# Substitutions in a nanobody against a Bacteroidales helix-turn-helix protein

The target is an HTH cro/C1-type domain-containing protein from Bacteroidales.

Target sequence: MGHIEEVAARLKGLREALGLSVADVCAACGIEENKYTAYEQGTTGIPVSTAKRIAEAYGVEIMALLFGEEPKMNSYYITRKGSGETVERRDWYKYQSLAAGFSNRKMEPFLVTVQPNPTAEVHLSSHDGQEFNYVEQGVMELHIDGKIMTLNAGDTIMFDARRPHGMRSVGDKELKFVAVII

Starting nanobody, numbered sequentially along the chain: QVQLVESGGGLVQAGDSLRLSCAASGRTLSLFPMGWFRQALGKEREFVAVINRSGDSTYYTDSVKGRFTISRDNAKNTVYLQMNSLKPEDTAVYYCARSRYLLLRSNLRESDVKYWGQGTQVTVSS

Predicted starting complex, target first:
């Protein structure tokens, strides 16, 4: 069973365990029914921002939704270079968890890799909490609350994630940045 | 736009019963666990009881177990607290609460609550 199919099964399992219809979950989470149905059918992977909204609505850890039972490491957890757990992958971007094995996380750190595409449509999303980005390489065009800004390697930003936000990779190299989501 | 309205409070004698009601507005609110907290004069608000959407999971603080029963009627969008064998120690303002989360695993903490009612006074004389 692939990762997308495993997440789909967990989504369906959570919903059915509570006796909720698809419409109920979508109303509670603010998600379009056709998009949610695709996630539950395993026909498309769930975006990290959408997974966070669903996890928040249920009151479960996002890593429990994405991977099931979490490993239990209470005091520290090392992720070696290149070994982050992939939580979302498309042809043009990848999210990897940097702390999947650390229990009771109060923040979610990701390494995000995005192929250059300066003409890509920027899809906006929002979620509760805050987000911190540190650009390791490449050039990020960041859209927040109607404002557009450029972040180069070494730049950081902290923002209120409830504001509509999205980004695209506009440099010559693939964009890599650390995103910490709280 | 989201309102929780309690009723059924009052002055009673020790050993009496009261039934509190909480009418909730808003369709998405009926999808969530609902509960009751109480606050006695000079004390912090404390958890009393909670019930999940389907009614098959409930939790109670120890001091009310066996005396209080939480229930809900989703068709009426209403949550009830049946309080039997009331004691002077049960004197408090009782607040209806809607959980922030769809899953119910344990007693609610105040941080788990999204919406509060205005409260209804219950006074139990000795």
């Amino acid at each position: 069973m692939g990762h997308i199919e495993e997440v789909a099964a967990r989504l369906k399992g959570l919903r059915e365990a509570l006796g909720l219809s698809v419409a109920d979950v979508c109303a509670a989470c603010g998600i379009e029914e056709n998009k949610y149905t695709a996630y539950e059918q395993g026909t498309t992977g769930i975006p990290v921002s959408t997974a966070k909204r669903i996890a928040e609505a249920y009151g479960v850890e996002i890593m429990a939704l994405l991977f099931g039972e979490e490993p239990k490491m209470n005091s520290y957890y090392i992720t070696r270079k290149g070994s982050g757990e992939t939580v979302e992958r498309r042809d043009w971007y990848k999210y990897q968890s940097l702390a999947a094995g650390f229990s009771n996380r109060k923040m979610e750190p990701f390494l995000v890799t995005v192929q250059p595409n300066p003409t890509a449509e920027v899809h906006l999303s929002s979620h509760d909490g805050q987000e911190f980005n540190y650009v390791e390489q490449g050039v990020m065009e960041l859209h927040i609350d109607g404002k557009i800004m450029t972040l180069n390697a070494g730049d950081t930003i902290m923002f209120d994630a409830r504001r509509p936000h999205g980004m695209r990779s506009v440099g010559d190299k693939e964009l890599k940045f650390v995103a910490v989501i709280i | 736009q989201v309102q929780l309205v309690e009723s059924g409070g009052g002055l009673v004698q020790a050993g009496d019963s009261l039934r509190l009601s909480c009418a909730a507005s808003g369709r998405t609110l009926s999808l969530f666990p609902m509960g009751w907290f109480r606050q006695a004069l000079g004390k912090e608000r404390e958890f009393v009881a909670v019930i999940n959407r389907s009614g098959d999971s409930t939790y109670y603080t120890d001091s009310v177990k066996g005396r209080f029963t939480i229930s809900r009627d989703n068709a009426k969008n209403t949550v009830y607290l049946q309080m039997n064998s009331l004691k002077p120690e049960d004197t408090a303002v009782y607040y209806c609460a809607r959980s922030r989360y769809l899953l119910l695993r344990s007693n609610l903490r105040e941080s788990d609550v999204k919406y509060w009612g205005q409260g209804t006074q219950v006074t139990v004389s000795s």

Every structure and every effect on binding described here is a computational prediction, not a measurement.

## CDR3 and the neighbouring loops

The first mutant is F32I/Y101H/L102W. In the binder's CDR1, F32 rests on target A28. In CDR3, Y101 lies across target E56, Y58 and G59, while L102 nestles among target L20, A28, A57 and Y58 and makes a main-chain hydrogen bond with A57. The combination is predicted to strongly disfavor complex formation, and the starting design remains the incumbent. No reliable binding mode emerges. Tryptophan may be too bulky for the leucine's place, but the three effects cannot be separated.

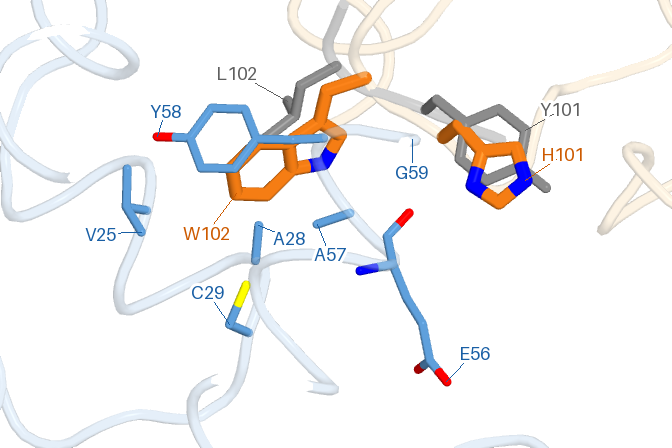
L102W and Y101H near target A28 and E56 to G59, with old side chains in gray, new ones in orange and target residues in blue. Here and below, any dashes link polar atoms that lie close in one sampled model; a bond that most other predictions lack is treated as absent in the text.

T28Y/Y101F/L102Y changes the same two CDR3 positions along with binder T28, which touches target A27. In the prediction, it seems to diminish affinity sharply. The nanobody has no well-defined placement. Again a large ring replaces L102, so crowding is plausible, though either of the other substitutions could contribute.

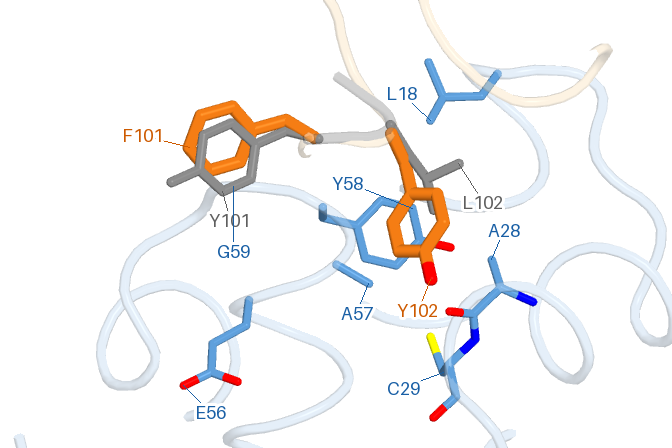
L102Y and Y101F superposed on the earlier design's pose, near target L18, A28 and E56 to G59.

Next comes L31N/R53Y. Binder L31 leans on target D24. R53, in CDR2, forms a salt bridge with that aspartate, touches target L20 and hydrogen-bonds to the backbone of target G19. This form of the binder is expected to grip the target far less tightly. Its docking is uncertain. Tyrosine cannot supply the salt bridge and asparagine offers less nonpolar surface, but either loss might be responsible.

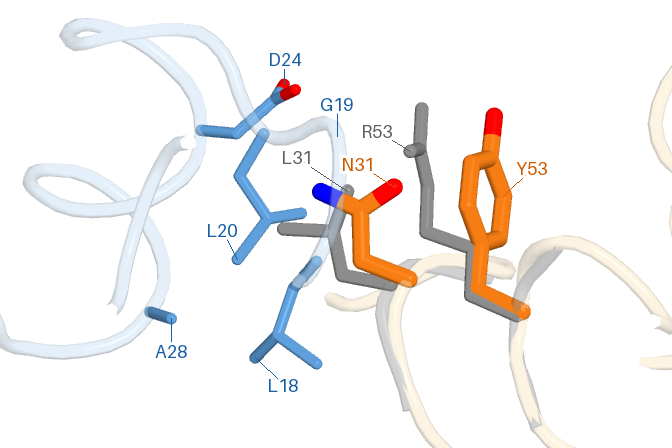
R53Y and L31N overlaid on the earlier design's pose, beside target L18, G19, L20 and D24.

## The CDR3 stretch along target A57 to G59

L102V alone shortens the binder side chain that sits among target L20, A28, A57 and Y58. The model suggests that it leaves affinity much lower than before, with no convincing complex. Valine is still hydrophobic, so the site probably needs leucine's reach and shape as well.

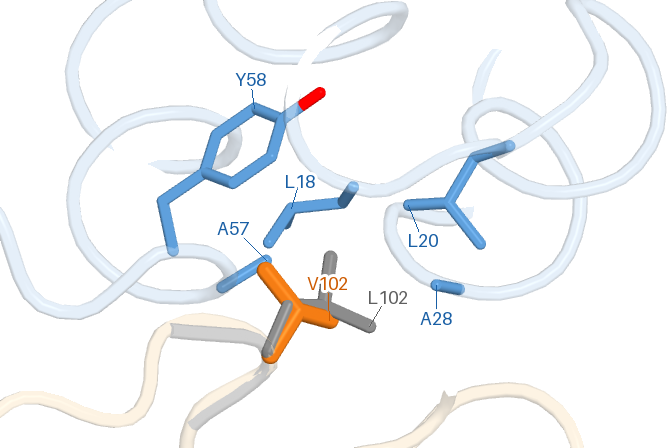
L102V placed on the earlier design's pose, among target L18, L20, A28, A57 and Y58.

L103V makes the same change one residue along, where the binder's leucine contacts target L18 and Y58 and hydrogen-bonds to Y58 main chain to main chain. With it in place, the binder is predicted to fall far short of the incumbent. The interface is no longer well determined. One carbon fewer may leave this hydrophobic patch underfilled.

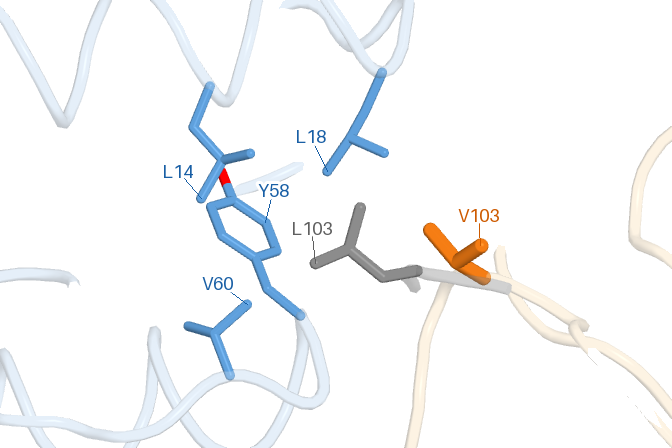
L103V beside target L14, L18, Y58 and V60.

Y101Q/R105S alters the residues on either side of those leucines. Binder Y101 covers target E56, Y58 and G59, and R105 donates a hydrogen bond to the G59 backbone. By the prediction, the pair likely disfavors complex formation heavily, and no trustworthy arrangement is found. Losing a flat ring and a long hydrogen-bond donor together could loosen the hold around target G59.

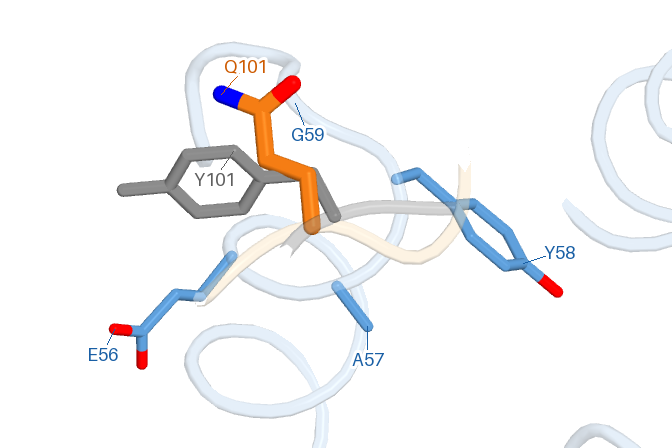
Y101Q next to target E56, A57, Y58 and G59.

In R100L/L103Q, binder R100 only grazes target A57, whereas L103 is seated against target L18 and Y58. The mutant seems to lose much of its predicted affinity, and its orientation is unresolved. I suspect the polar amide placed on a nonpolar patch, although R100L is never tested alone.

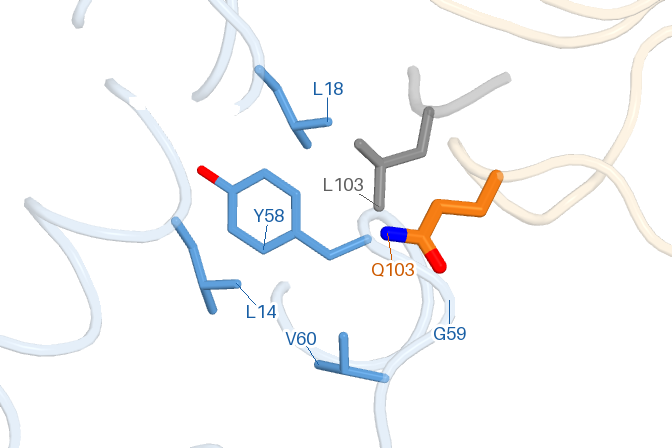
L103Q with target L14, L18, Y58, G59 and V60.

Y101T removes only the binder ring that spans target E56, Y58 and G59. The threonine form is modelled as holding the target far more weakly, without settling into a clear position. A short, branched side chain presumably cannot cover this stretch, even though it retains a hydroxyl.

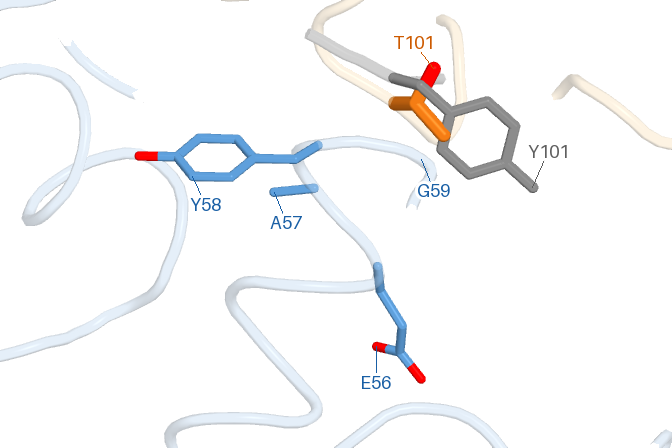
Y101T alongside target E56 to G59.

## The CDR1 and CDR2 flank

T28V swaps a hydroxyl for a methyl where the binder meets target A27. The model suggests that affinity stays about where it was, so the incumbent is unchanged. Valine makes the same contact with that alanine. The two side chains are nearly identical in shape, and the hydroxyl appears to add little.

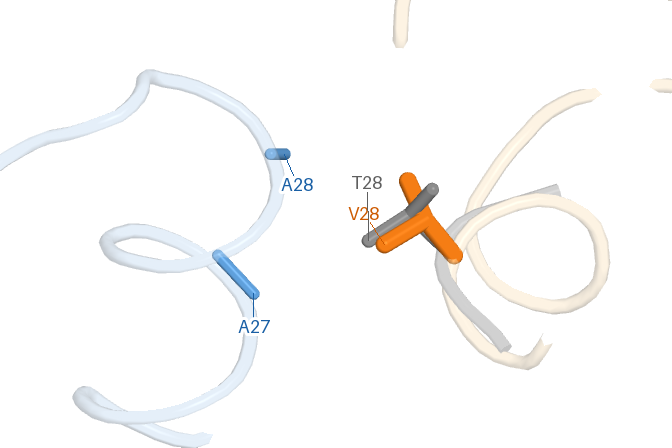
T28V beside target A27 and A28.

L31D/R53P/Y101Q replaces the two binder residues that meet target D24, along with the tyrosine over target E56, Y58 and G59. With these in place, the binder badly underperforms the incumbent in the prediction, and no dependable complex forms. The new aspartate could repel target D24, proline cannot donate hydrogen bonds, and the ring at 101 is gone. Any of these might suffice.

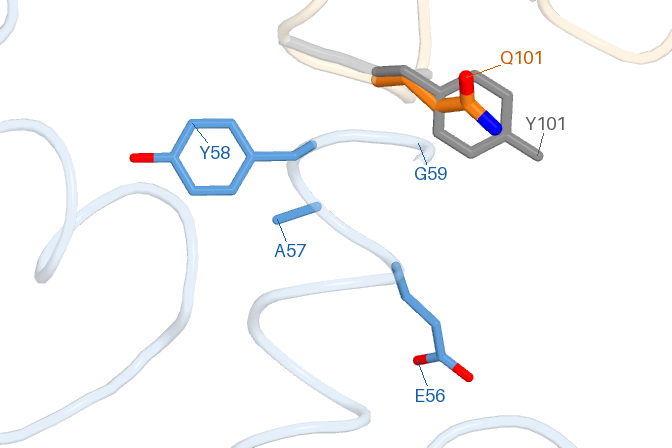
Y101Q mapped onto the earlier design's pose, near target E56 to G59.

L31Y/F32I/L103D changes the binder's contacts with target D24, with A28, and with L18 and Y58, respectively. It is computed to weigh heavily against complex formation, leaving the binding mode in doubt. Burying a carboxylate against leucine and tyrosine should be costly, but the CDR1 substitutions may share the blame.

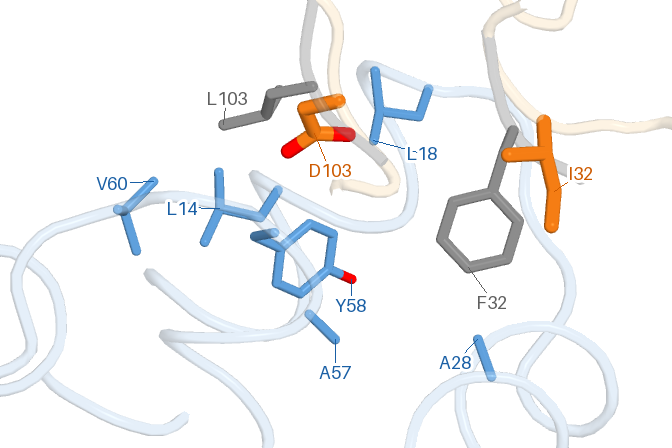
L103D and F32I set on the earlier design's pose, with target L14, L18, A28, A57, Y58 and V60.

## Either side of target Y58

L103I rearranges the binder side chain that contacts target L18 and Y58. It seems to enhance predicted affinity, and this mutant becomes the incumbent. Isoleucine keeps both contacts and the main-chain hydrogen bond to Y58, so the contacts alone do not explain the gain. Valine is also β-branched and fared poorly, which suggests that the site needs leucine's volume and prefers it in isoleucine's shape.

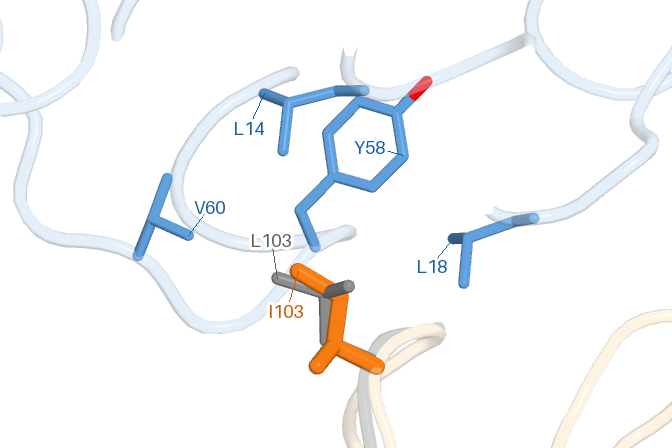
L103I against target L14, L18, Y58 and V60.

Y101I is made on this L103I background, where the binder's tyrosine rests on target Y58 and G59. The isoleucine form is expected to bind much less tightly, and it cannot be placed with any certainty. Taken with Y101T, this suggests that hydrophobicity is not enough: the position may need a flat ring, or may dislike β-branching.

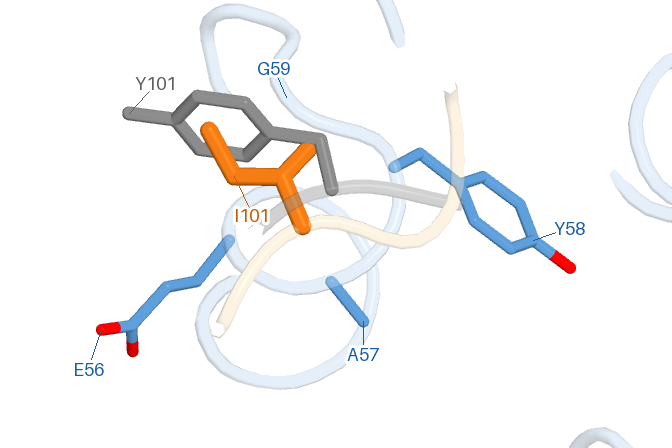
Y101I near target E56, A57, Y58 and G59.

## The periphery

T28V is tried again, now alongside I103, with the binder's threonine still touching target A27. The model again puts affinity at about its previous level, and threonine stays. Valine preserves the contact, so this site seems indifferent to hydroxyl or methyl in both backgrounds.

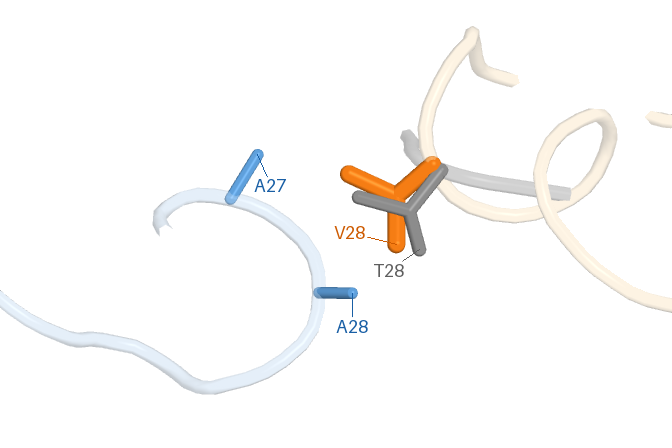
T28V next to target A27 and A28.

L29S/R109E changes one binder residue in CDR1 and one in CDR3, neither in sustained contact with the target. With both in place, the binder is predicted to outperform the incumbent, and the pair is carried forward with I103. The new residues make no lasting contact either, so the interface offers no explanation. An effect on loop conformation or overall charge is possible, and neither substitution can be credited alone.

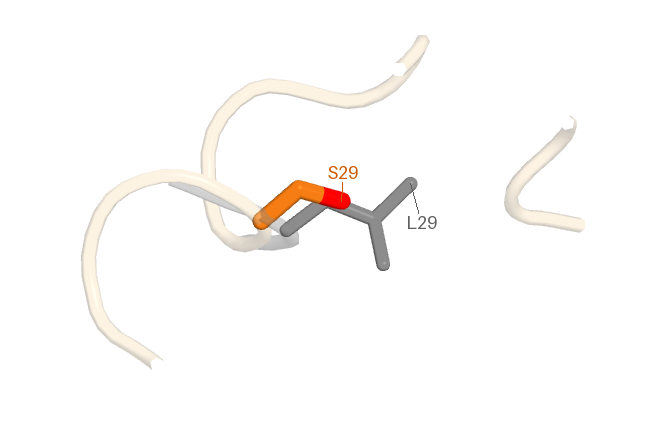
L29S, with no target residue close enough to be drawn.

## Binder position 101 and the surrounding contacts

Y101H/R105L replaces the binder tyrosine on target Y58 and G59 and the arginine that hydrogen-bonds to the G59 backbone. The prediction is that it strongly disfavors complex formation, and it is not kept. Here the contacts can be read: H101 stays on target Y58 and G59 and adds a hydrogen bond to the E56 backbone, while L105 has no persistent contact. Losing the arginine's bond is the likelier cause, though it is not isolated.

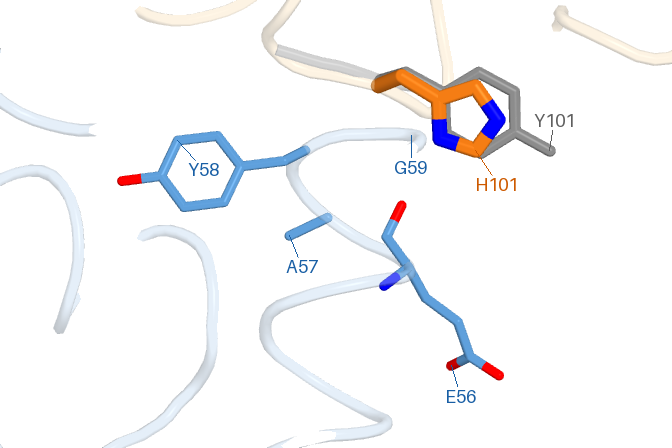
Y101H beside target E56 to G59.

F32W/R53H/Y101H alters all three of the binder's loops. In the incumbent, F32 touches target A28 and Y101 lies on target Y58 and G59. R53 contacts target L20 and hydrogen-bonds to the backbone of L18 and G19, by now without its D24 salt bridge. The mutant seems to raise predicted affinity and becomes the incumbent.

W32 reaches target A57 as well as A28, and H53 sits against target L18 and bonds to its backbone. H101 again adds the bond to the target's E56 backbone, this time with R105 present. Broader coverage of the alanines and well-placed donors could both help, but the credit belongs to the set.

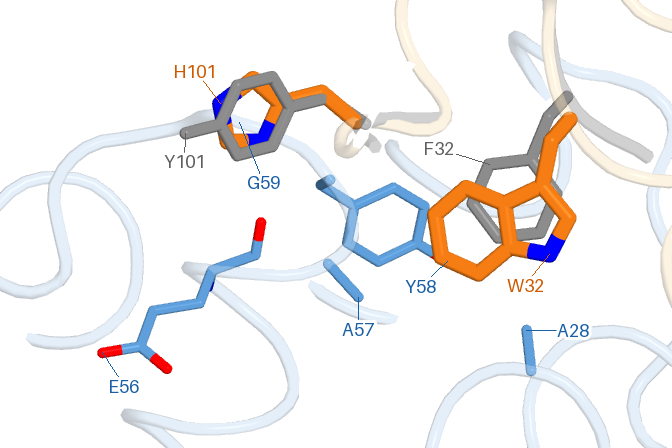
Y101H and F32W with target A28 and E56 to G59.

## What this target wants

The best design overall carries L29S/F32W/R53H/Y101H/L103I/R109E. It is predicted to bind far better than the starting nanobody, with a confidently modelled interface.

Final sequence: QVQLVESGGGLVQAGDSLRLSCAASGRTSSLWPMGWFRQALGKEREFVAVINHSGDSTYYTDSVKGRFTISRDNAKNTVYLQMNSLKPEDTAVYYCARSRHLILRSNLEESDVKYWGQGTQVTVSS

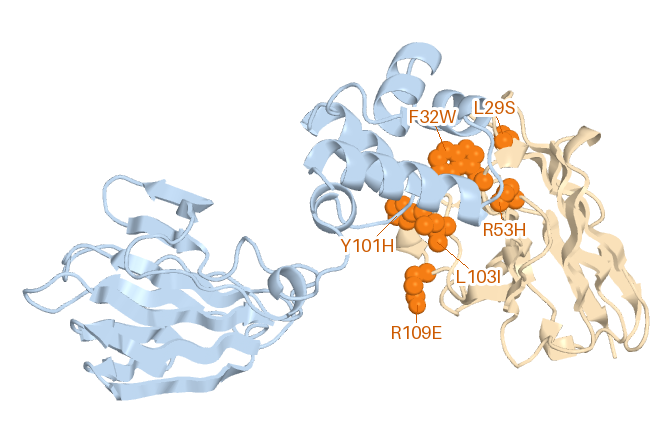
The whole final complex, with the target in pale blue, the binder in pale orange and the side chains that differ from the start as orange spheres.

The predictions favor a binder that covers the target's helical patch of L18, A28, A57 and Y58 with nonpolar side chains while hydrogen-bonding to exposed backbone. Binder positions 102 and 103 form the core, pairing with the main chain of target A57 and Y58. Leucine is favored at 102 and isoleucine at 103. Valine is disfavored at both, and every mutant with an aromatic at 102 or a polar residue at 103 fares poorly, though always alongside other changes.

Around that core, the predictions favor tyrosine or histidine at binder position 101 over threonine or isoleucine, and they support keeping R105 for its bond to target G59. Position 32 suits an aromatic over target A28, with tryptophan also reaching A57. Position 53 works with arginine or histidine donating to the backbone around target L18, and the D24 salt bridge appears dispensable. At the edge, position 28 accepts threonine or valine, while L31 is best left alone, since it was only replaced in combinations predicted to bind much more weakly.